# Side-chain substitutions in a minibinder against the endoribonuclease YbeY

The site considered here, on YbeY from Chloroflexota, mixes nonpolar and aromatic side chains with many carboxylates. A binder must cover the former without stranding the latter, or its own charges, away from water. The structures and outcomes that follow all come from computation, and none has been measured experimentally.

Target sequence: MDIDNRTDLIDFIIDENRLHSISENILTHYFDTIPELSLSFITPREIQELNKTYRGYDEVTDVLTFPSDGEVDPETGKEYLGDILICVSRASEQAASSNHPLQNEIELLLIHGLLHLLGYDHSDESQKEEMWALQNEYLDLFNINLGRKPGEDLGY

Starting 64-residue minibinder: SLLVKLMILFLRYLKENGMGNLVGKAKVRREEDGSVVVTFESDDYKYIITLDKDENLTIEKEEQ

Folding the sequences together gives this model.
């Protein structure tokens, strides 16, 4: 997983090794060869513009995901899973209002984004139940303590 | 990341062509030369957008 910070936030400090560990642990349940993916931290303006074009909502969201077309990287022979974009300013607000660390919010949004890239969705009740059950299992597995129950408030 | 830059440049392109309200689905591909390719599908159009590592943008439009 490639991690890219496009923000100018000087106080933005996260444990990237833990993010890599979470992604690898989840992806080993689905693949013999762990695929590549990208995680990007972006600004509120950037994610708002993308949310308008991709989701039809002209508003800031916490996370957006962009799935791959399923082609294998010809250089590495690895599958590319897609991109996860996190709005750090929105994540910071959500973490503060829920009284848990920003790190825990970023880990939640990473898990949520990974499940989307794996083909899970929350567009109907059956898909929502399966996706929320897996998300909660991973939150417990990684001891990610949240001051709220995550649900429909999460982005795409 | 080249993806975010590609997507912002594409949003500017849509706006300049009077399609600032277009909504569609995007899929991402990475090329071995470091290029990012996005396929964007709306109801009437398919776009193939490429941004290479030198930041040269190419946009191909197809009607559906």
């Amino acid at each position: 997983m490639d991690i890219d910070n496009r923000t100018d936030l000087i106080d933005f400090i996260i444990d990237e090794n833990r993010l890599h560990s979470i992604s690898e642990n989840i992806l080993t349940h689905y693949f013999d060869t762990i695929p590549e993916l990208s995680l990007s931290f972006i600004t509120p303006r950037e994610i708002q513009e993308l949310n308008k074009t991709y989701r039809g909502y002209d508003e800031v969201t916490d996370v957006l995901t962009f799935p791959s077309d399923g082609e294998v990287d010809p250089e590495t022979g690895k599958e590319y899973l897609g991109d996860i974009l996190i709005c750090v300013s929105r994540a910071s607000e959500q973490a503060a209002s829920s009284n848990h660390p920003l790190q825990n919010e970023i880990e939640l949004l990473l898990i949520h984004g990974l499940l989307h890239l794996l083909g899970y969705d929350h567009s109907d009740e059956s898909q929502k139940e399966e996706m929320w059950a897996l998300q909660n299992e991973y939150l417990d597995l990684f001891n990610i303590n949240l001051g709220r129950k995550p649900g429909e408030d999460l982005g795409y | 990341s080249l993806l975010v830059k590609l997507m912002i440049l594409f949003l500017r392109y849509l706006k300049e062509n009077g399609m600032g309200n277009l909504v569609g689905k995007a899929k991402v591909r990475r090329e071995e030369d470091g290029s990012v390719v996005v396929t964007f599908e709306s109801d009437d159009y398919k776009y193939i957008i490429t941004l290479d590592k030198d930041e040269n943008l190419t946009i191909e439009k197809e009607e559906q």

The binder's first helix initially lies across target Ile42, Leu50, Phe66 and Leu85, while its first strand forms backbone hydrogen bonds with target Pro67 and Asp69. Each mutant is compared with the parent sequence, meaning the best design at that point. All substitutions are in the binder.

## 1. L3F, I8M and A26R

This mutant is predicted to bind worse. In the helix, Phe3 adds target Phe66 and Leu85 to leucine's contact with Asp83, and Met8 reaches target Leu50 as well as Glu46. In the strand, however, Arg26 loses alanine's contact with target Tyr54 and brings a positive charge near Arg55. Binder Gly24 also loses its backbone hydrogen bond to target Thr53. Repulsion may outweigh the added packing, though no substitution is isolated here.

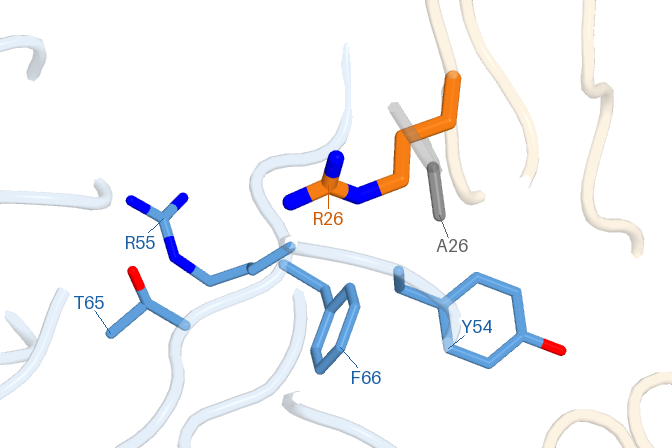
A26R near target Tyr54, Arg55 and Phe66, with the old side chain gray, the new one orange and target residues blue. Only one of the repeated predictions is pictured each time, with dashes for its possible hydrogen bonds; some don't hold up in repeat predictions, and the text doesn't count them.

## 2. A26K

Lysine is predicted to be very damaging, and no reliable complex emerges. Binder Ala26 rests against target Tyr54 and Phe66, an aromatic surface that probably accommodates a methyl group more easily than a long, charged chain.

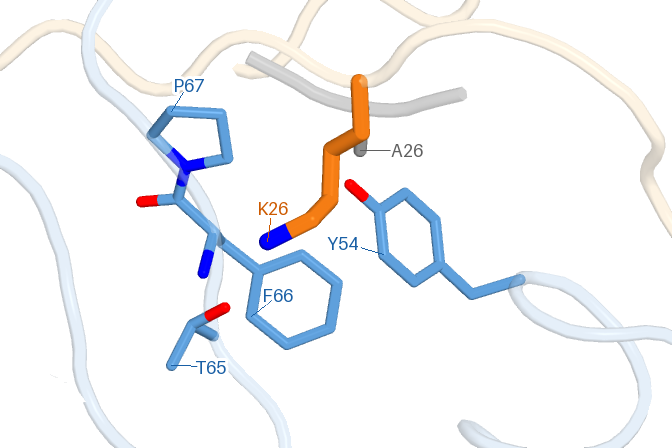
A26K, overlaid on the parent's pose, with target Tyr54, Phe66 and Pro67.

## 3. L22M

L22M is predicted to be harmless but no improvement, so it is not kept. Both leucine and methionine merely graze target Thr53 from this binder loop, leaving little to gain from a similar nonpolar chain.

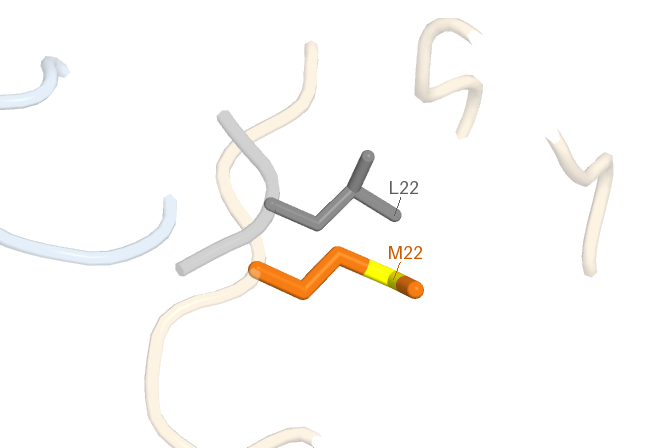
L22M, with no target residue close enough to be drawn.

## 4. V4R, V23P and K27A

Together these are predicted to impair binding severely, leaving the binder's placement uncertain. In the parent, binder Val4 lies against target Arg6, Ile42 and Leu85, where arginine would meet both nonpolar groups and a like charge. Binder Val23 touches target Gly56, and Lys27 touches Asp69. Proline could strain the loop and alanine could forfeit a contact, so the cause remains open.

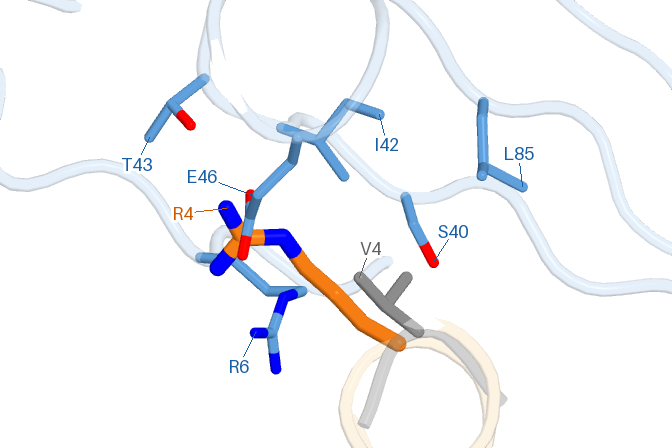
V4R, overlaid on the parent's pose, with target Arg6, Ile42 and Leu85.

## 5. G20T, L22Y and E32D

The combination is predicted to be harmful. Binder Thr20 loses glycine's faint contact with target Lys52, and Tyr22, like leucine, only brushes Thr53. Binder Asp32 keeps glutamate's contact with target Pro74 but sits near Asp73. That repulsion may contribute, as may the loss of packing between binder Ala26 and target Phe66.

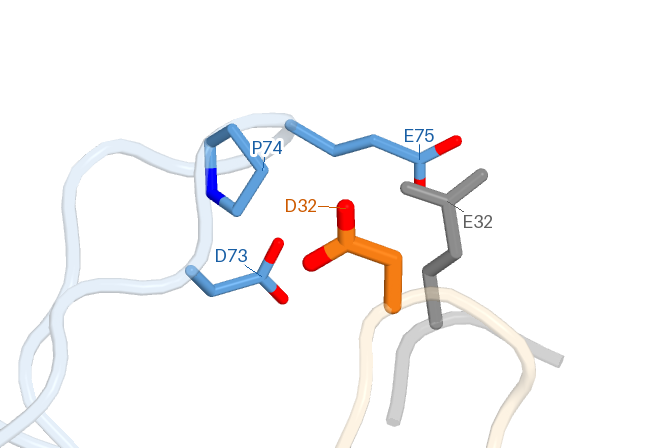
E32D beside target Asp73, Pro74 and Glu75.

## 6. R30K

R30K is predicted to improve binding and enters the parent sequence. Binder Arg30 formed hydrogen bonds to target Ser38 and Tyr80 and a salt bridge to Asp83, whereas lysine retains only the packing against Tyr80. Binder Ser1 now hydrogen-bonds to target Asp83, and binder Asn21 to target Lys52, although the strand loses further contacts with Phe66, Pro67 and Asp69. The smaller side chain may let the binder settle differently, but the contacts do not clearly explain the gain.

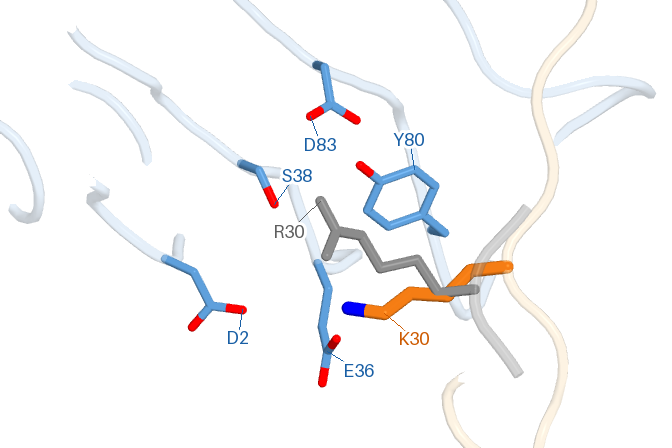
R30K with target Ser38, Tyr80 and Asp83.

## 7. L22R

With arginine here, the binder is predicted to bind far worse. Like leucine, it hardly reaches target Thr53. Binder Ser1 loses its hydrogen bond to target Asp83, while binder Val28 regains one to Pro67. These shifts do not account for so large a penalty, which might instead reflect an effect of charge on the binder's own loop.

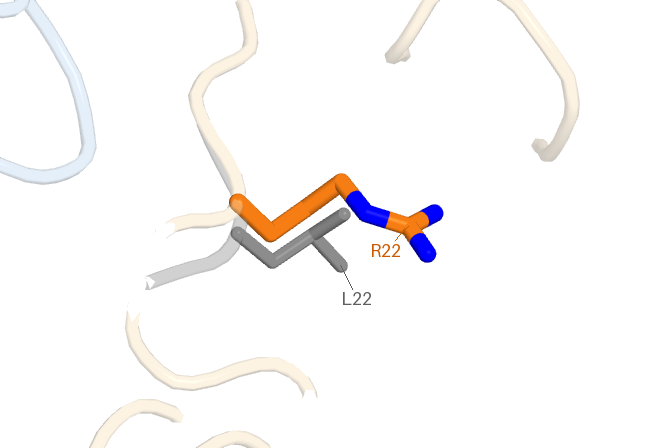
L22R, with no target residue near enough to appear.

## 8. V28M

Methionine is predicted to be highly damaging, and the binder no longer docks convincingly. The backbone of binder Val28 hydrogen-bonds to target Ser68 and Asp69. Compact, beta-branched valine favors a strand conformation, and a longer chain may disturb this pairing.

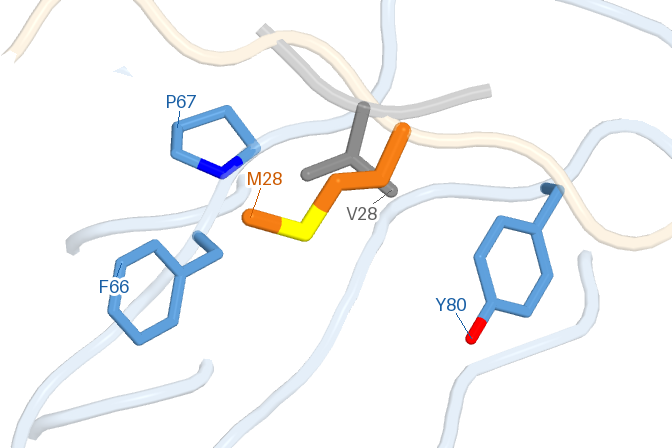
V28M near target Phe66, Pro67 and Tyr80.

## 9. L3Y, I8L and R29P

This mutant is predicted to bind much worse, with no dependable arrangement of the two chains. In the parent, binder Leu3 touches target Asp83, Ile8 touches Glu46, and Arg29 grazes Ser68. Proline removes a backbone hydrogen-bond donor and could distort the strand next to binder Val28, while tyrosine's hydroxyl might be awkwardly buried. Neither explanation is tested separately.

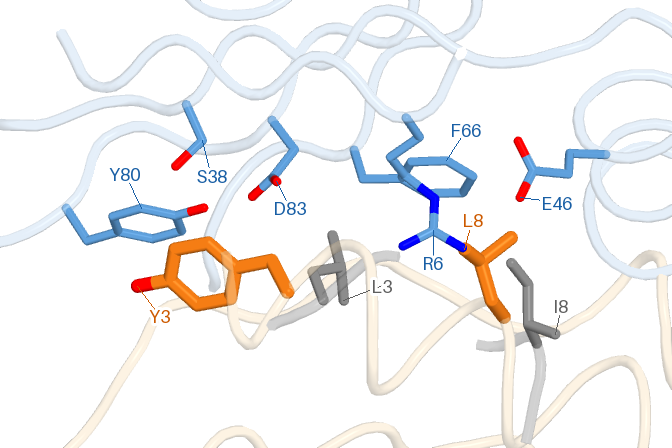
I8L and L3Y, overlaid on the parent's pose, with target Glu46, Phe66 and Asp83.

## 10. K5A, F10R and A26F

These substitutions are predicted to be very harmful, and the binding mode becomes indeterminate. Binder Lys5 and Phe10 only skim target Arg6 and Tyr54, respectively, while binder Ala26 packs against Tyr54. All three larger residues tried at position 26 occur in poorer mutants, suggesting limited room, although a new charge at position 10 could also be responsible.

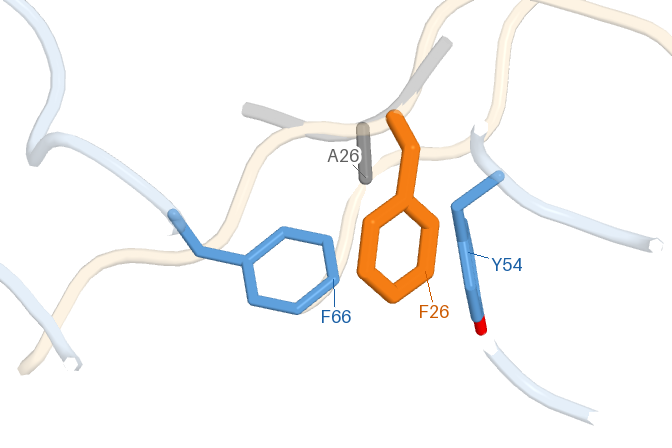
A26F, overlaid on the parent's pose, with target Tyr54 and Phe66.

## 11. F10M

F10M is predicted to impair binding greatly and yields no credible complex. The slight contact between binder Phe10 and target Tyr54 does not explain this. Since both methionine and arginine accompany a loss of docking, the ring may support the binder's own fold.

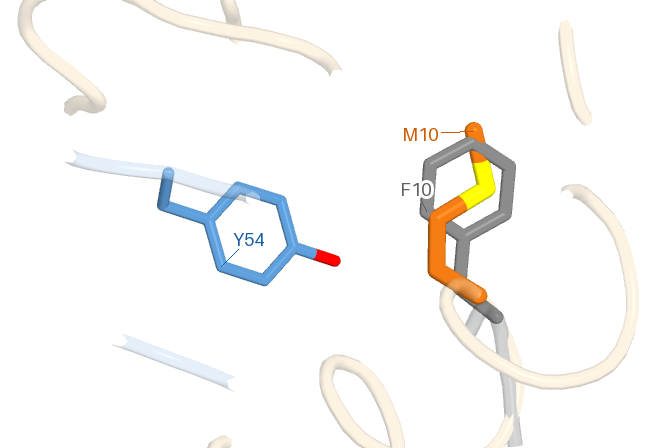
F10M beside target Tyr54.

## 12. L3F

On its own, L3F is predicted to be advantageous, and it is carried forward. Leucine contacted only target Asp83, whereas the ring also covers Phe66 and Leu85, plausibly filling a nonpolar recess. Binder Val4 gains contact with target Ile42, and Leu11 with Tyr54, although the hydrogen bonds from binder Ser1 to Asp83 and Asn21 to Lys52 disappear. The first mutant's decline therefore probably arose from its other substitutions.

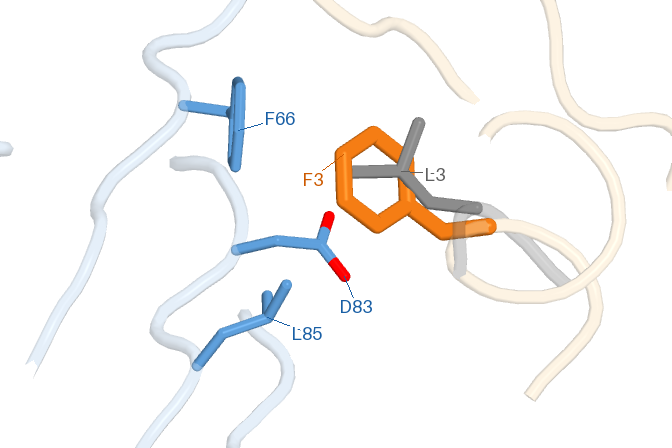
L3F with target Phe66, Asp83 and Leu85.

## 13. K27M

K27M is predicted to be tolerated without benefit, and the parent sequence stands. Methionine preserves lysine's packing against target Asp69 and adds Pro67, while binder Leu11 loses contact with target Tyr54. A positive charge thus seems dispensable here despite the neighboring carboxylate.

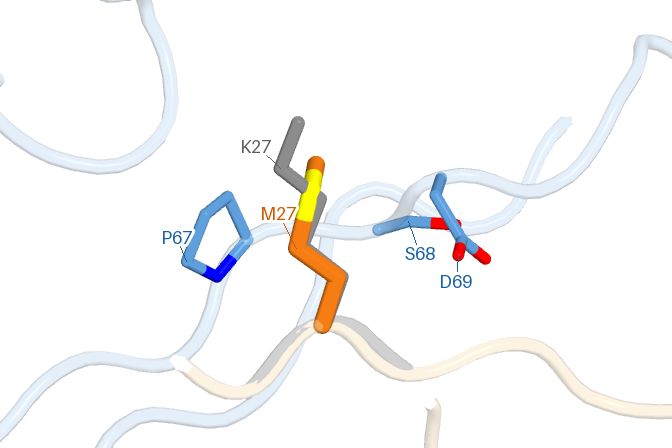
K27M with target Pro67, Ser68 and Asp69.

## 14. L11R

Arginine is predicted to be severely damaging, with no well-defined complex. Binder Leu11 fits against target Glu49, Leu50, Thr53 and Tyr54. A bulky, charged group probably cannot be buried against this helix, even with a glutamate nearby.

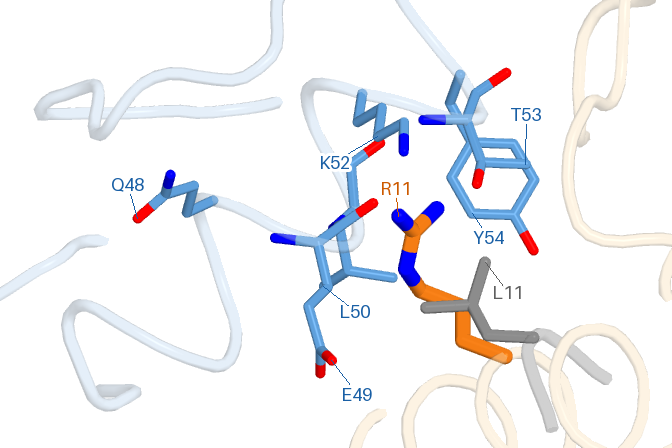
L11R, overlaid on the parent's pose, with target Glu49, Leu50, Thr53 and Tyr54.

## 15. I8L, L11G and Y47F

This mutant is predicted to bind better and becomes the parent sequence. Binder Leu8 extends isoleucine's contact with target Glu46 to Glu49 and Leu50, both previously covered by Leu11, while Gly11 only grazes Thr53 and Tyr54. Neither tyrosine nor phenylalanine at binder position 47 makes lasting target contact.

Target Tyr54 now hydrogen-bonds to the backbone of binder Met7 and packs against binder Phe10, while contacts from binder Val23, Gly24 and Ala26 are lost. Removing the side chain at position 11 may let the helices sit closer, but the credit cannot be divided among the three substitutions.

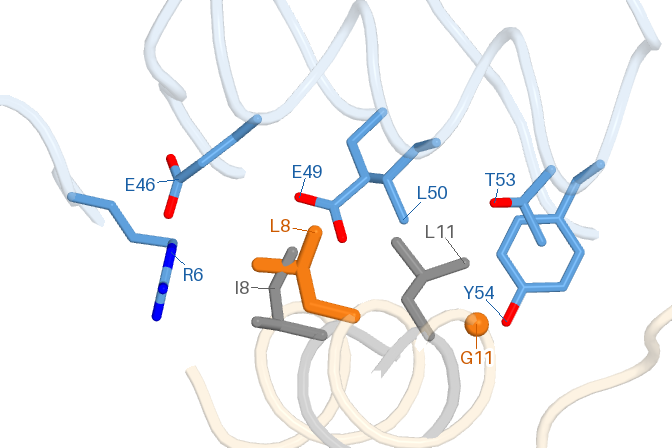
L11G and I8L with target Glu46, Glu49, Leu50, Thr53 and Tyr54.

## 16. F3L

Restoring leucine is predicted to impair binding, so phenylalanine stays. Binder position 3 loses target Phe66 and Leu85 and keeps only Asp83, while binder Val28 trades contact with Tyr80 for Phe66. This mirrors mutant 12 and supports a role for the ring in both backgrounds.

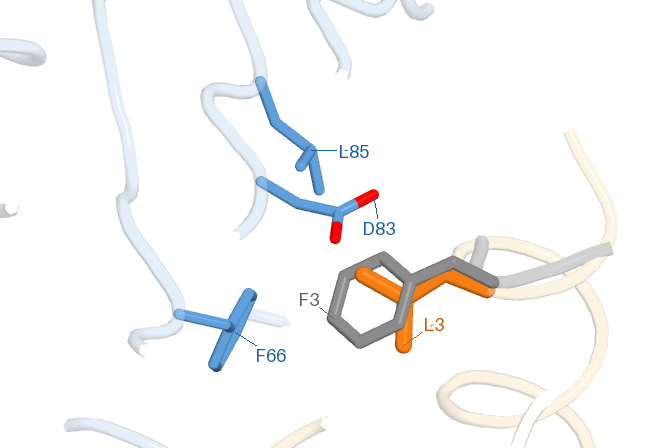
F3L with target Phe66, Asp83 and Leu85.

## The resulting design and the requirements of the site

The best design is mutant 15, carrying L3F, I8L, L11G, R30K and Y47F. Its interface is modelled with confidence, and it is predicted to bind far better than the starting minibinder.

Final sequence: SLFVKLMLLFGRYLKENGMGNLVGKAKVRKEEDGSVVVTFESDDYKFIITLDKDENLTIEKEEQ

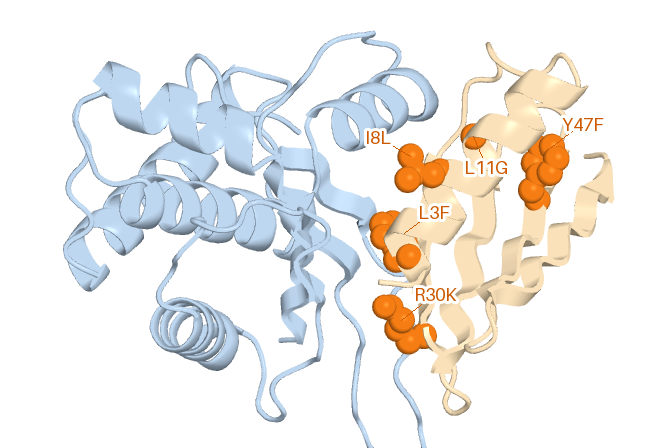
The final complex, with the target pale blue, the binder pale orange and side chains that differ from the start as orange spheres.

The predictions favor a largely nonpolar helix face. Binder Phe3 covers target Phe66 and Leu85, Val4 meets Ile42, Leu8 meets Leu50, and Met7 and Phe10 engage Tyr54, with a salt bridge from binder Arg12 to target Glu49 alongside. Glycine suits position 11, at least together with Leu8 and Phe47. In the strand, the predictions favor a small residue at 26, valine at 28 for backbone pairing with target Pro67 and Asp69, and lysine at 30 against target Tyr80. Position 27 accepts either lysine or methionine.

Although the target is acidic, added positive charge is disfavored at binder positions 11, 22 and 26, as is methionine at 10 or 28. Arginine at 4 and proline at 23 or 29 are also suspect, though each was tried only in combination.